# Editing a nanobody against CheD

The target was the probable chemoreceptor glutamine deamidase CheD from an unclassified Desulfobacula.

Target sequence: MTQDTRPVVQDYFLRPGFIYLPERPTTISTVLGSSVAVSLYDRSLKTGGMSHFLFPHVKGRDKATSFYGNVAVLTLIRMMTGNGSKASNLEAQVFGGAFNTEVSKRDIGRDNLRTARHILLNQKIKIVSEDVGGELGRKIVFNTSTYEIGILKVGRLRESDWYPYSNDR

Starting nanobody (both chains numbered sequentially, with no antibody scheme): QVQLVESGGGLVQAGGSLRLSCAASGFTILDSVVYWYRQAPGKEREWVAAIAPDVGATEYADSVKGRFTISRDNAKNTVYLQMNSLKPEDTAVYYCYVDGLFSYWGQGTQVTVSA

Structure prediction before any mutation:
Amino acid sequence: MTQDTRPVVQDYFLRPGFIYLPERPTTISTVLGSSVAVSLYDRSLKTGGMSHFLFPHVKGRDKATSFYGNVAVLTLIRMMTGNGSKASNLEAQVFGGAFNTEVSKRDIGRDNLRTARHILLNQKIKIVSEDVGGELGRKIVFNTSTYEIGILKVGRLRESDWYPYSNDR
Amino acid sequence: QVQLVESGGGLVQAGGSLRLSCAASGFTILDSVVYWYRQAPGKEREWVAAIAPDVGATEYADSVKGRFTISRDNAKNTVYLQMNSLKPEDTAVYYCYVDGLFSYWGQGTQVTVSA
Repeated sequence: MTQDTRPVVQDYFLRPGFIYLPERPTTISTVLGSSVAVSLYDRSLKTGGMSHFLFPHVKGRDKATSFYGNVAVLTLIRMMTGNGSKASNLEAQVFGGAFNTEVSKRDIGRDNLRTARHILLNQKIKIVSEDVGGELGRKIVFNTSTYEIGILKVGRLRESDWYPYSNDR
Repeated sequence: QVQLVESGGGLVQAGGSLRLSCAASGFTILDSVVYWYRQAPGKEREWVAAIAPDVGATEYADSVKGRFTISRDNAKNTVYLQMNSLKPEDTAVYYCYVDGLFSYWGQGTQVTVSA
């Protein structure tokens, strides 16, 4: 028996290095520092998914995992087009890529952002919004049926009262 | 409190080895990306190695590939950097860094490689 009418409030936490394209309406959440998440959605098919990657890109197949932007973003695109989406109907949102300019001028966050943008541009997928860069970490929530995004940014490195996974006092 | 404490630095002759530790308290590193950075005198802090959460991938800067290995022991809530075949240009303060909703830096541990 197949059930695809579950409530829109189904929740999924997208861990770094994962790609998720749900079969039913889902609220996908994730936490970003210098990593980047890309959401894709197709308004005509009412489908959407998200990828979360840590490193900009990889050469060669033996290291090709979804921890890398070129794998993670292209794989999400291919999953959606394999399910019937046309690239011209896909809309993207890009999040993350935080970087502390006082620490280093070379940063992986900026490189991650560049990778995501480059891939989406080359695939002719419109980026309809971004919340990227800066020094703040982000928790994002993406609803795959309404395409709505919630964003929480934190102001300081030491918000000591809670850390989203193993918070204690 | 959230803390990262590096240890294991010191003085070593070229060709030698050191193992750095980064112990986390106040949170678990199981779901965190952990990086090692280093800063040599007069230079910018540079990324050295990273380990993804859980059973995730590792990555290294080109200058240390094949010589350095990052690993974690989740039971001890600790990340390690094994540094082999050390060179004088590896001399730096080494920092561990956890990146996420909150970003945490350790205090750093000095590594000095003599010729």

Nothing was measured at the bench; all structures and effects on binding were computed.

Round 1. The edit A52M lengthened a CDR2 alanine that rested against the target's F67. The variant was a poorer predicted binder than the start, which remained the running best. It could not be placed reliably on the target, so a lack of room for methionine beside F67 was only a guess.

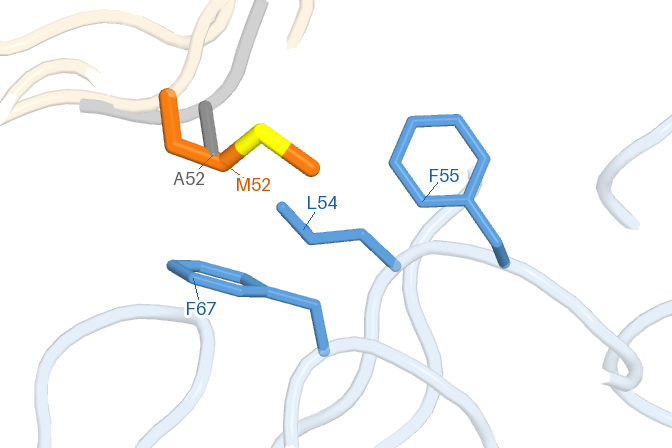
A52M is shown near target L54, F55 and F67, with the old side chain gray, the new one orange and target residues blue. The close-ups each come from a single predicted structure, whose polar contacts are dashed; a bond that most other predictions lack is treated as absent in the text.

Round 2. D99W replaced a CDR3 aspartate that lay against target G33 and S34 and hydrogen-bonded to both the backbone and side chain of S34. This gave a far poorer predicted binder, with no dependable pose. Tryptophan is bulky and lacks aspartate's hydrogen-bond acceptors, so it probably suited this loop badly.

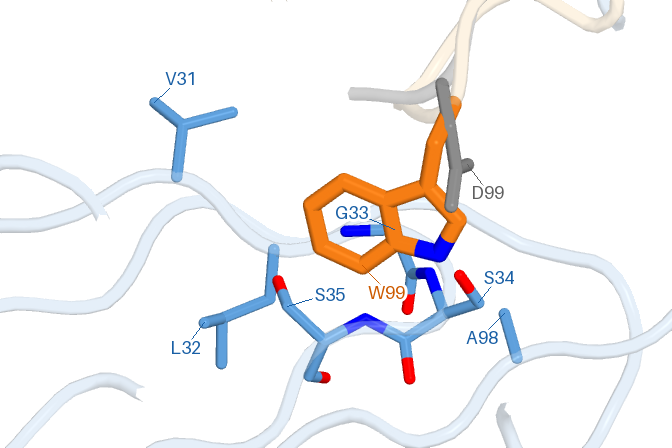
D99W is laid onto the earlier design's pose beside target G33, S34 and S35.

Round 3. S32G in CDR1 came with L101Y and S103I in CDR3. Neither serine had a steady target contact, while L101 touched target V31, R138 and V154. The result was a much poorer predicted binder. Its placement was uncertain, and no single edit could be blamed.

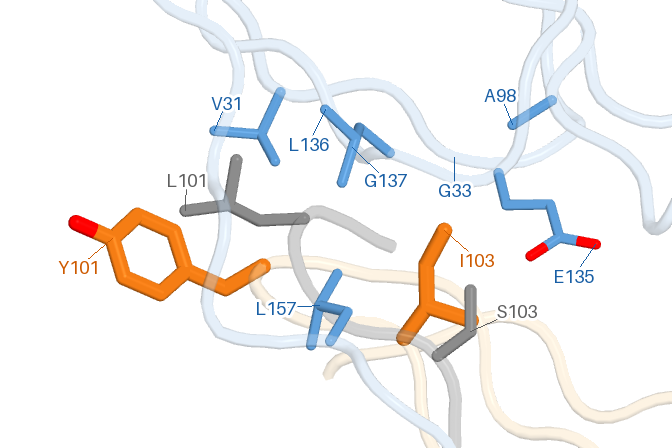
L101Y and S103I appear with target V31, L136, G137 and L157.

Round 4. A57P put proline in place of a CDR2 alanine that touched target F67. The variant was a far better predicted binder and became the running best. Proline lay against the target's F55, F67 and Y68, and its compact ring probably fitted this aromatic patch while stiffening the binder's loop. Elsewhere, binder W47 gained contact with target I108, while binder R45 lost its backbone hydrogen bond to target S104 and binder D99 its packing against target S34.

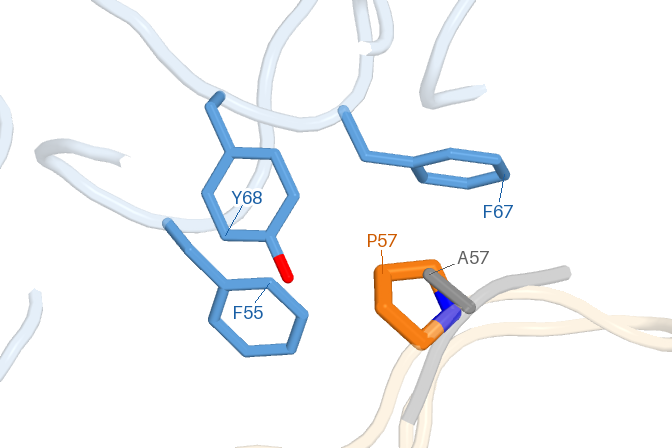
A57P is shown with target F55, F67 and Y68.

Round 5. D99S shortened the aspartate that touched target G33 and hydrogen-bonded to target S34. A far poorer predicted binder than the running best resulted. Serine kept the bond to the S34 backbone, but both it and binder Y35 lacked the earlier bonds to that residue's side chain. The carboxylate seemed to organize a small polar network that a hydroxyl could not sustain.

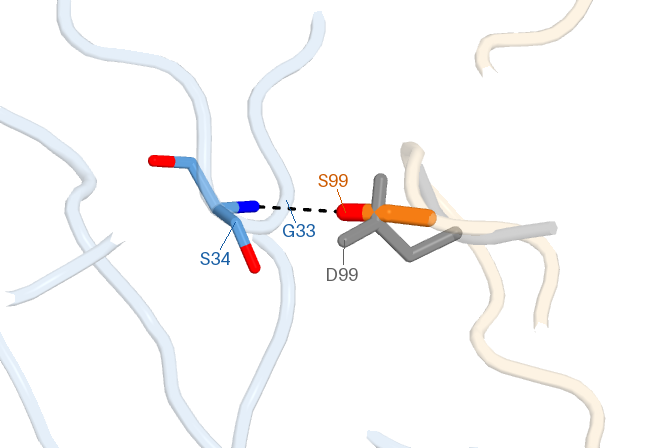
D99S is shown with target G33 and S34.

Round 6. V33I, P57F and F102R changed a residue in each CDR. On the target, the valine had touched L54, the proline the aromatic patch, and the phenylalanine V154. Together they made a poorer predicted binder. In a shifted pose, I33 kept its contact and F57 covered the patch plus target L54, but R102 only grazed target L157. Lost hydrophobic packing at 102 may have contributed, though the edits were not separated.

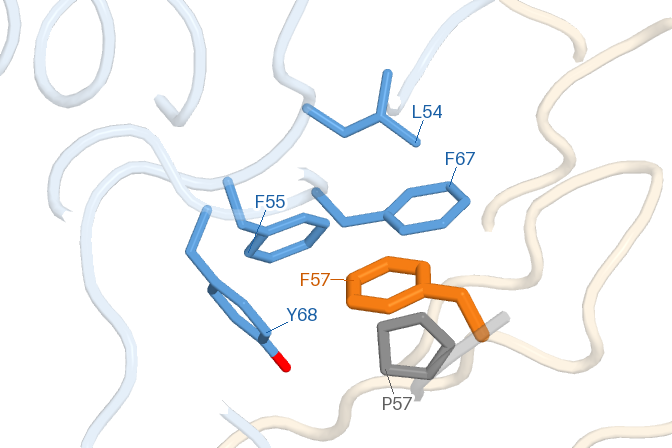
P57F appears with target L54, F55, F67 and Y68.

Round 7. S103G removed a CDR3 side chain that had no consistent contact with the target. This design was a poorer predicted binder. Glycine made no steady contact either, but the pose moved, bringing binder F102 against target G33 and L136. Added loop flexibility was a possible cause of the shift; the contacts did not explain the decline.

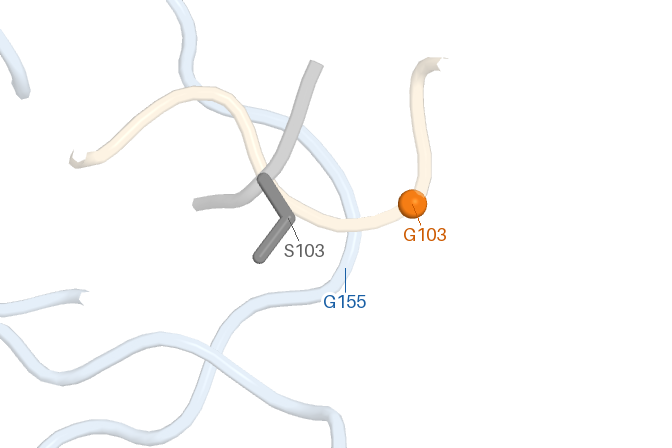
S103G is shown near target G155, with the old binder laid onto the new pose.

Round 8. P57S, E59V and L101D were made together. P57 had sat on the aromatic patch, E59 had touched target F55 and hydrogen-bonded to target Y68, and L101 had met target K139 and V154. The combination was a far poorer predicted binder and had no trustworthy pose. Making two nonpolar contact residues polar and removing a hydrogen-bonding group could each have hurt.

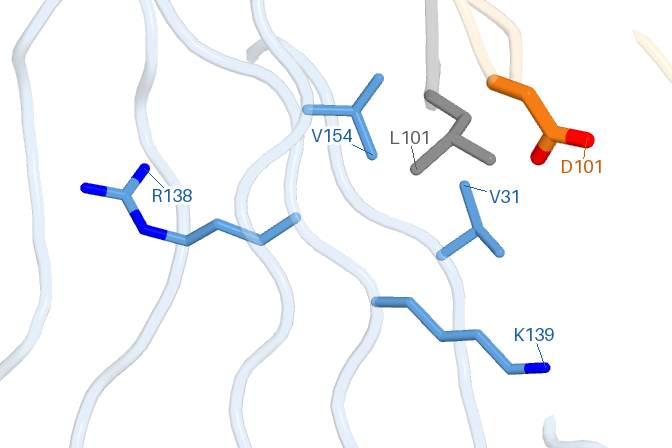
L101D is laid onto the earlier design's pose near target V31, R138, K139 and V154.

Round 9. D99T placed threonine where aspartate had engaged target G33 and S34. It produced a much poorer predicted binder, whose position on the target was unresolved. Like serine, threonine probably lacked the reach and the paired oxygens that aspartate offered this loop.

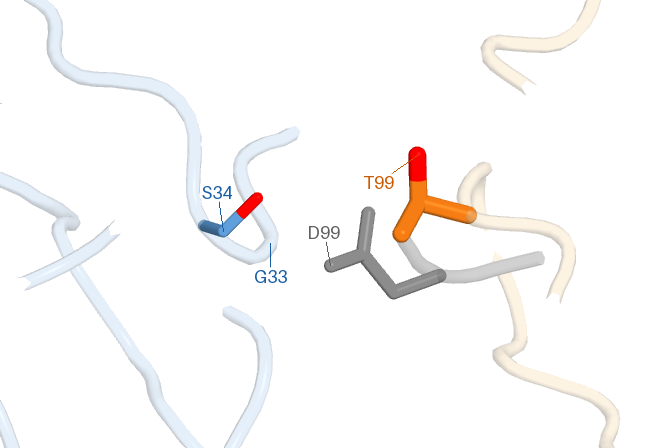
D99T is laid onto the earlier design's pose beside target G33 and S34.

Round 10. Y35W in CDR1 accompanied D99I and L101Y. Y35 had touched target I108 and, like D99, hydrogen-bonded to target S34, while L101 had touched target K139 and V154. The design was a far poorer predicted binder, and no reliable pose emerged. Disruption of the bonds to S34 was a plausible cause, but was not isolated.

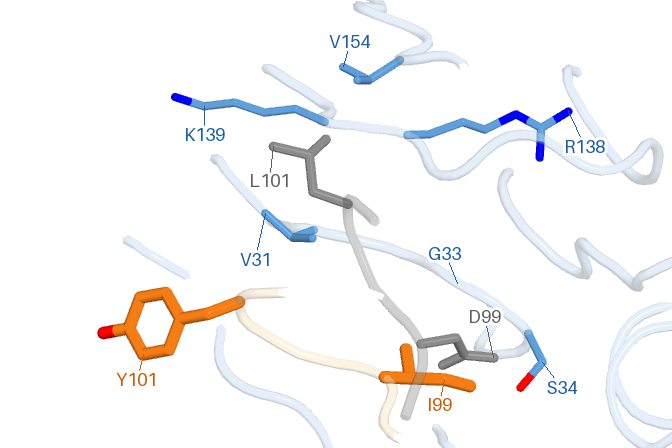
L101Y and D99I are laid onto the earlier design's pose near target G33, S34, K139 and V154.

Round 11. T58W enlarged a CDR2 threonine that only brushed target Y68. The outcome was a far poorer predicted binder. Tryptophan also just brushed Y68, and binder D99 regained its packing against target S34, so the contacts left this large drop unexplained.

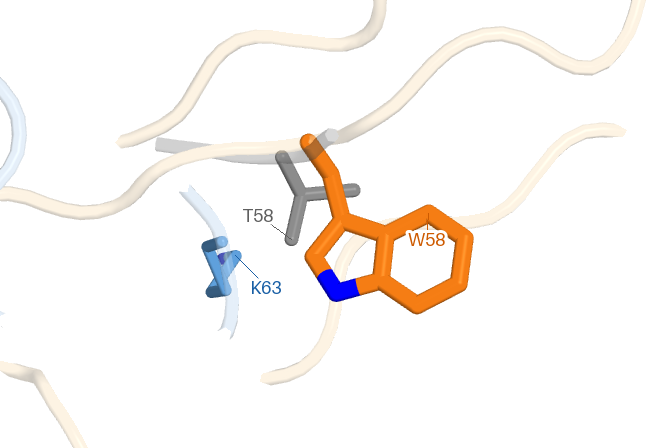
T58W is shown with target K63.

Round 12. P57L exchanged the proline on target F55, F67 and Y68 for leucine. That made a much poorer predicted binder, which could not be placed with confidence. Since leucine is also nonpolar, proline's shape or its constraint on the backbone probably mattered more than hydrophobicity alone.

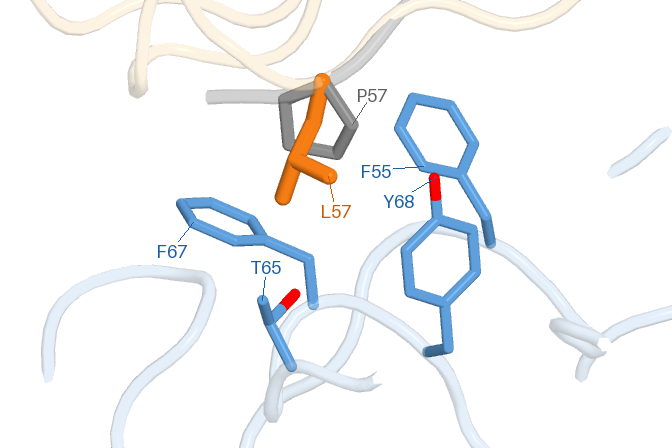
P57L is laid onto the earlier design's pose near target F55, F67 and Y68.

Round 13. Y35R, G56D and P57L altered the tyrosine at target S34 and I108, a glycine that skimmed target F67, and the proline on the aromatic patch. The variant was a far poorer predicted binder. R35 and L57 kept their predecessors' partners in a shifted pose, D56 had no steady contact, and CDR3 lost its packing against target G33 and V154. P57L had been costly alone, so the roles of the other edits stayed unclear.

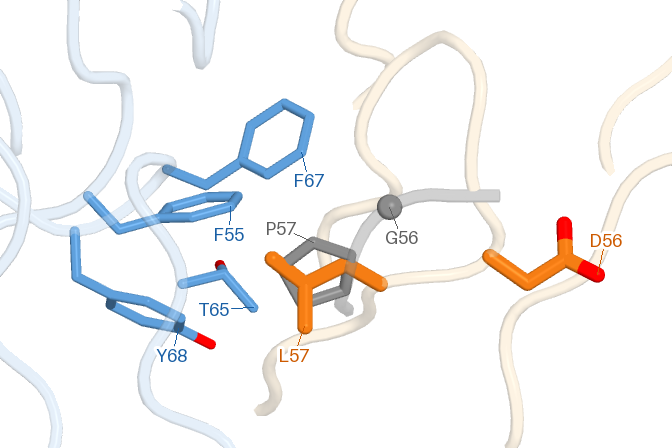
P57L and G56D appear with target F55, T65, F67 and Y68.

Round 14. L101F put an aromatic ring where leucine had touched target K139 and V154. It yielded a poorer predicted binder. Phenylalanine met target G137, R138 and V154, and binder D54 gained a salt bridge to target R15. These new contacts did not account for the result, though leucine's smaller, branched shape may have fitted more easily.

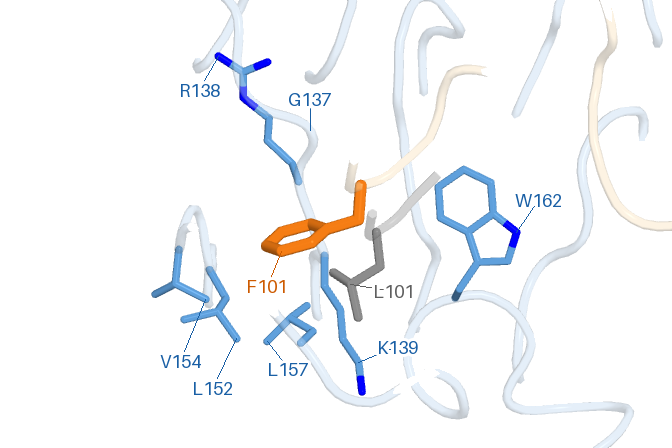
L101F is shown with target G137, R138, K139 and V154.

Round 15. Y35T, P53F and P57G replaced the tyrosine at target S34 and I108 and the CDR2 prolines on target L54 and the aromatic patch. A far poorer predicted binder followed, without a credible pose. Removing both prolines may have loosened CDR2, and threonine may have been too short to reach S34.

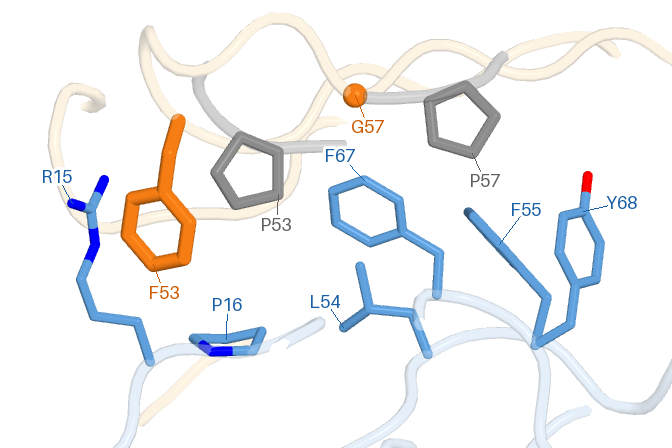
P53F and P57G appear with target L54, F55, F67 and Y68.

Round 16. Y35F was combined with G56Y and T58P. The tyrosine had hydrogen-bonded to target S34, while the glycine and threonine had lightly touched target F67 and Y68, respectively. This was a much poorer predicted binder, and its pose was uncertain. Either the missing hydroxyl or a distorted CDR2 backbone could have been responsible.

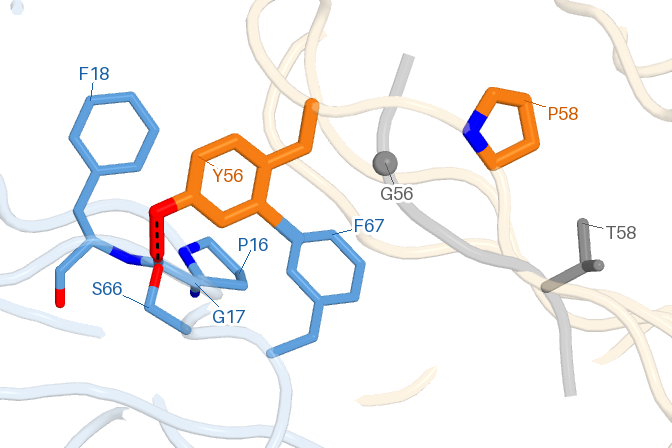
G56Y and T58P appear with target P16, F18, S66 and F67.

Round 17. V33L, D54S and S103G were made together. V33 had touched target L54, whereas D54 and S103 had no steady target partners. The variant was a better predicted binder and became the running best. L33 now lay against target F55, and S54 and G103 still had no steady contacts. Binder V2, D99 and L101 gained packing against target W162, S34 and G137, respectively. Leucine's longer reach may have helped, but it was not tested alone. Because S103G by itself had hurt, the gain apparently needed at least one of its companions.

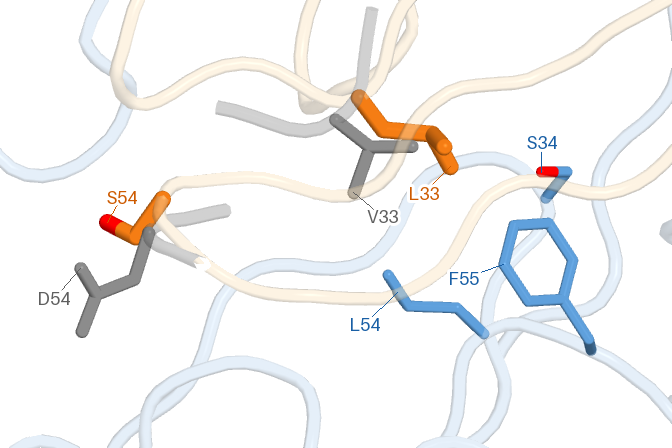
V33L and D54S are shown with target S34, L54 and F55.

Round 18. P57A, E59D and F102Y changed the proline on the aromatic patch, the glutamate at target F55 and Y68, and the phenylalanine on target V154 and L157. Against the running best, this was a far poorer predicted binder. A57 reached only target F67, D59 kept target F55 but lost Y68 and its hydrogen bond, and Y102 merely grazed target G155 and L157. Thinner contact at any of these sites could have contributed, and the loss at 57 agreed with round 4.

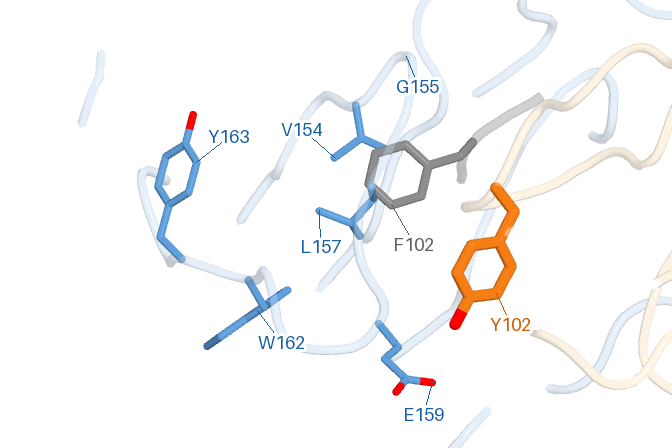
F102Y is shown with target V154, G155 and L157.

The best design overall came from round 17 and carried V33L, D54S, A57P and S103G. It was a far better predicted binder than the start, with a confidently modelled interface.

Final sequence: QVQLVESGGGLVQAGGSLRLSCAASGFTILDSLVYWYRQAPGKEREWVAAIAPSVGPTEYADSVKGRFTISRDNAKNTVYLQMNSLKPEDTAVYYCYVDGLFGYWGQGTQVTVSA

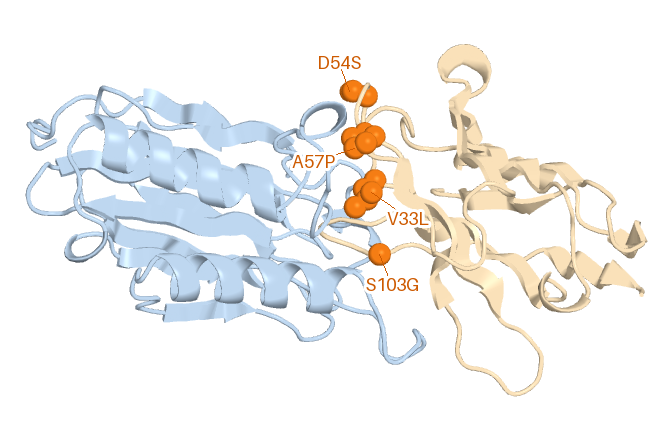
The whole final complex is shown with the target pale blue, the binder pale orange and the side chains that differ from the start as orange spheres.

The predictions favored a binder that covered the target's aromatic F55, F67 and Y68 with compact nonpolar side chains: above all proline at 57, alongside alanines at 50 and 52 and leucine at 33. Glutamate at 59 added a hydrogen bond to target Y68. At target S34 they favored polar partners, aspartate at 99 and tyrosine at 35, although the tyrosine was only ever changed alongside other residues. Around target V154 and L157 they favored hydrophobic packing by leucine at 101 and, less directly tested, phenylalanine at 102. The binder's framework completed the interface, with Y37, E44, R45 and W47 against target V103, S104 and I108, and V2 against target W162.

The predictions argued against replacing binder D99 or P57, adding bulk at 52, 58 or 101, and, on the weaker evidence of combined edits, putting polar or charged groups at 101 and 102.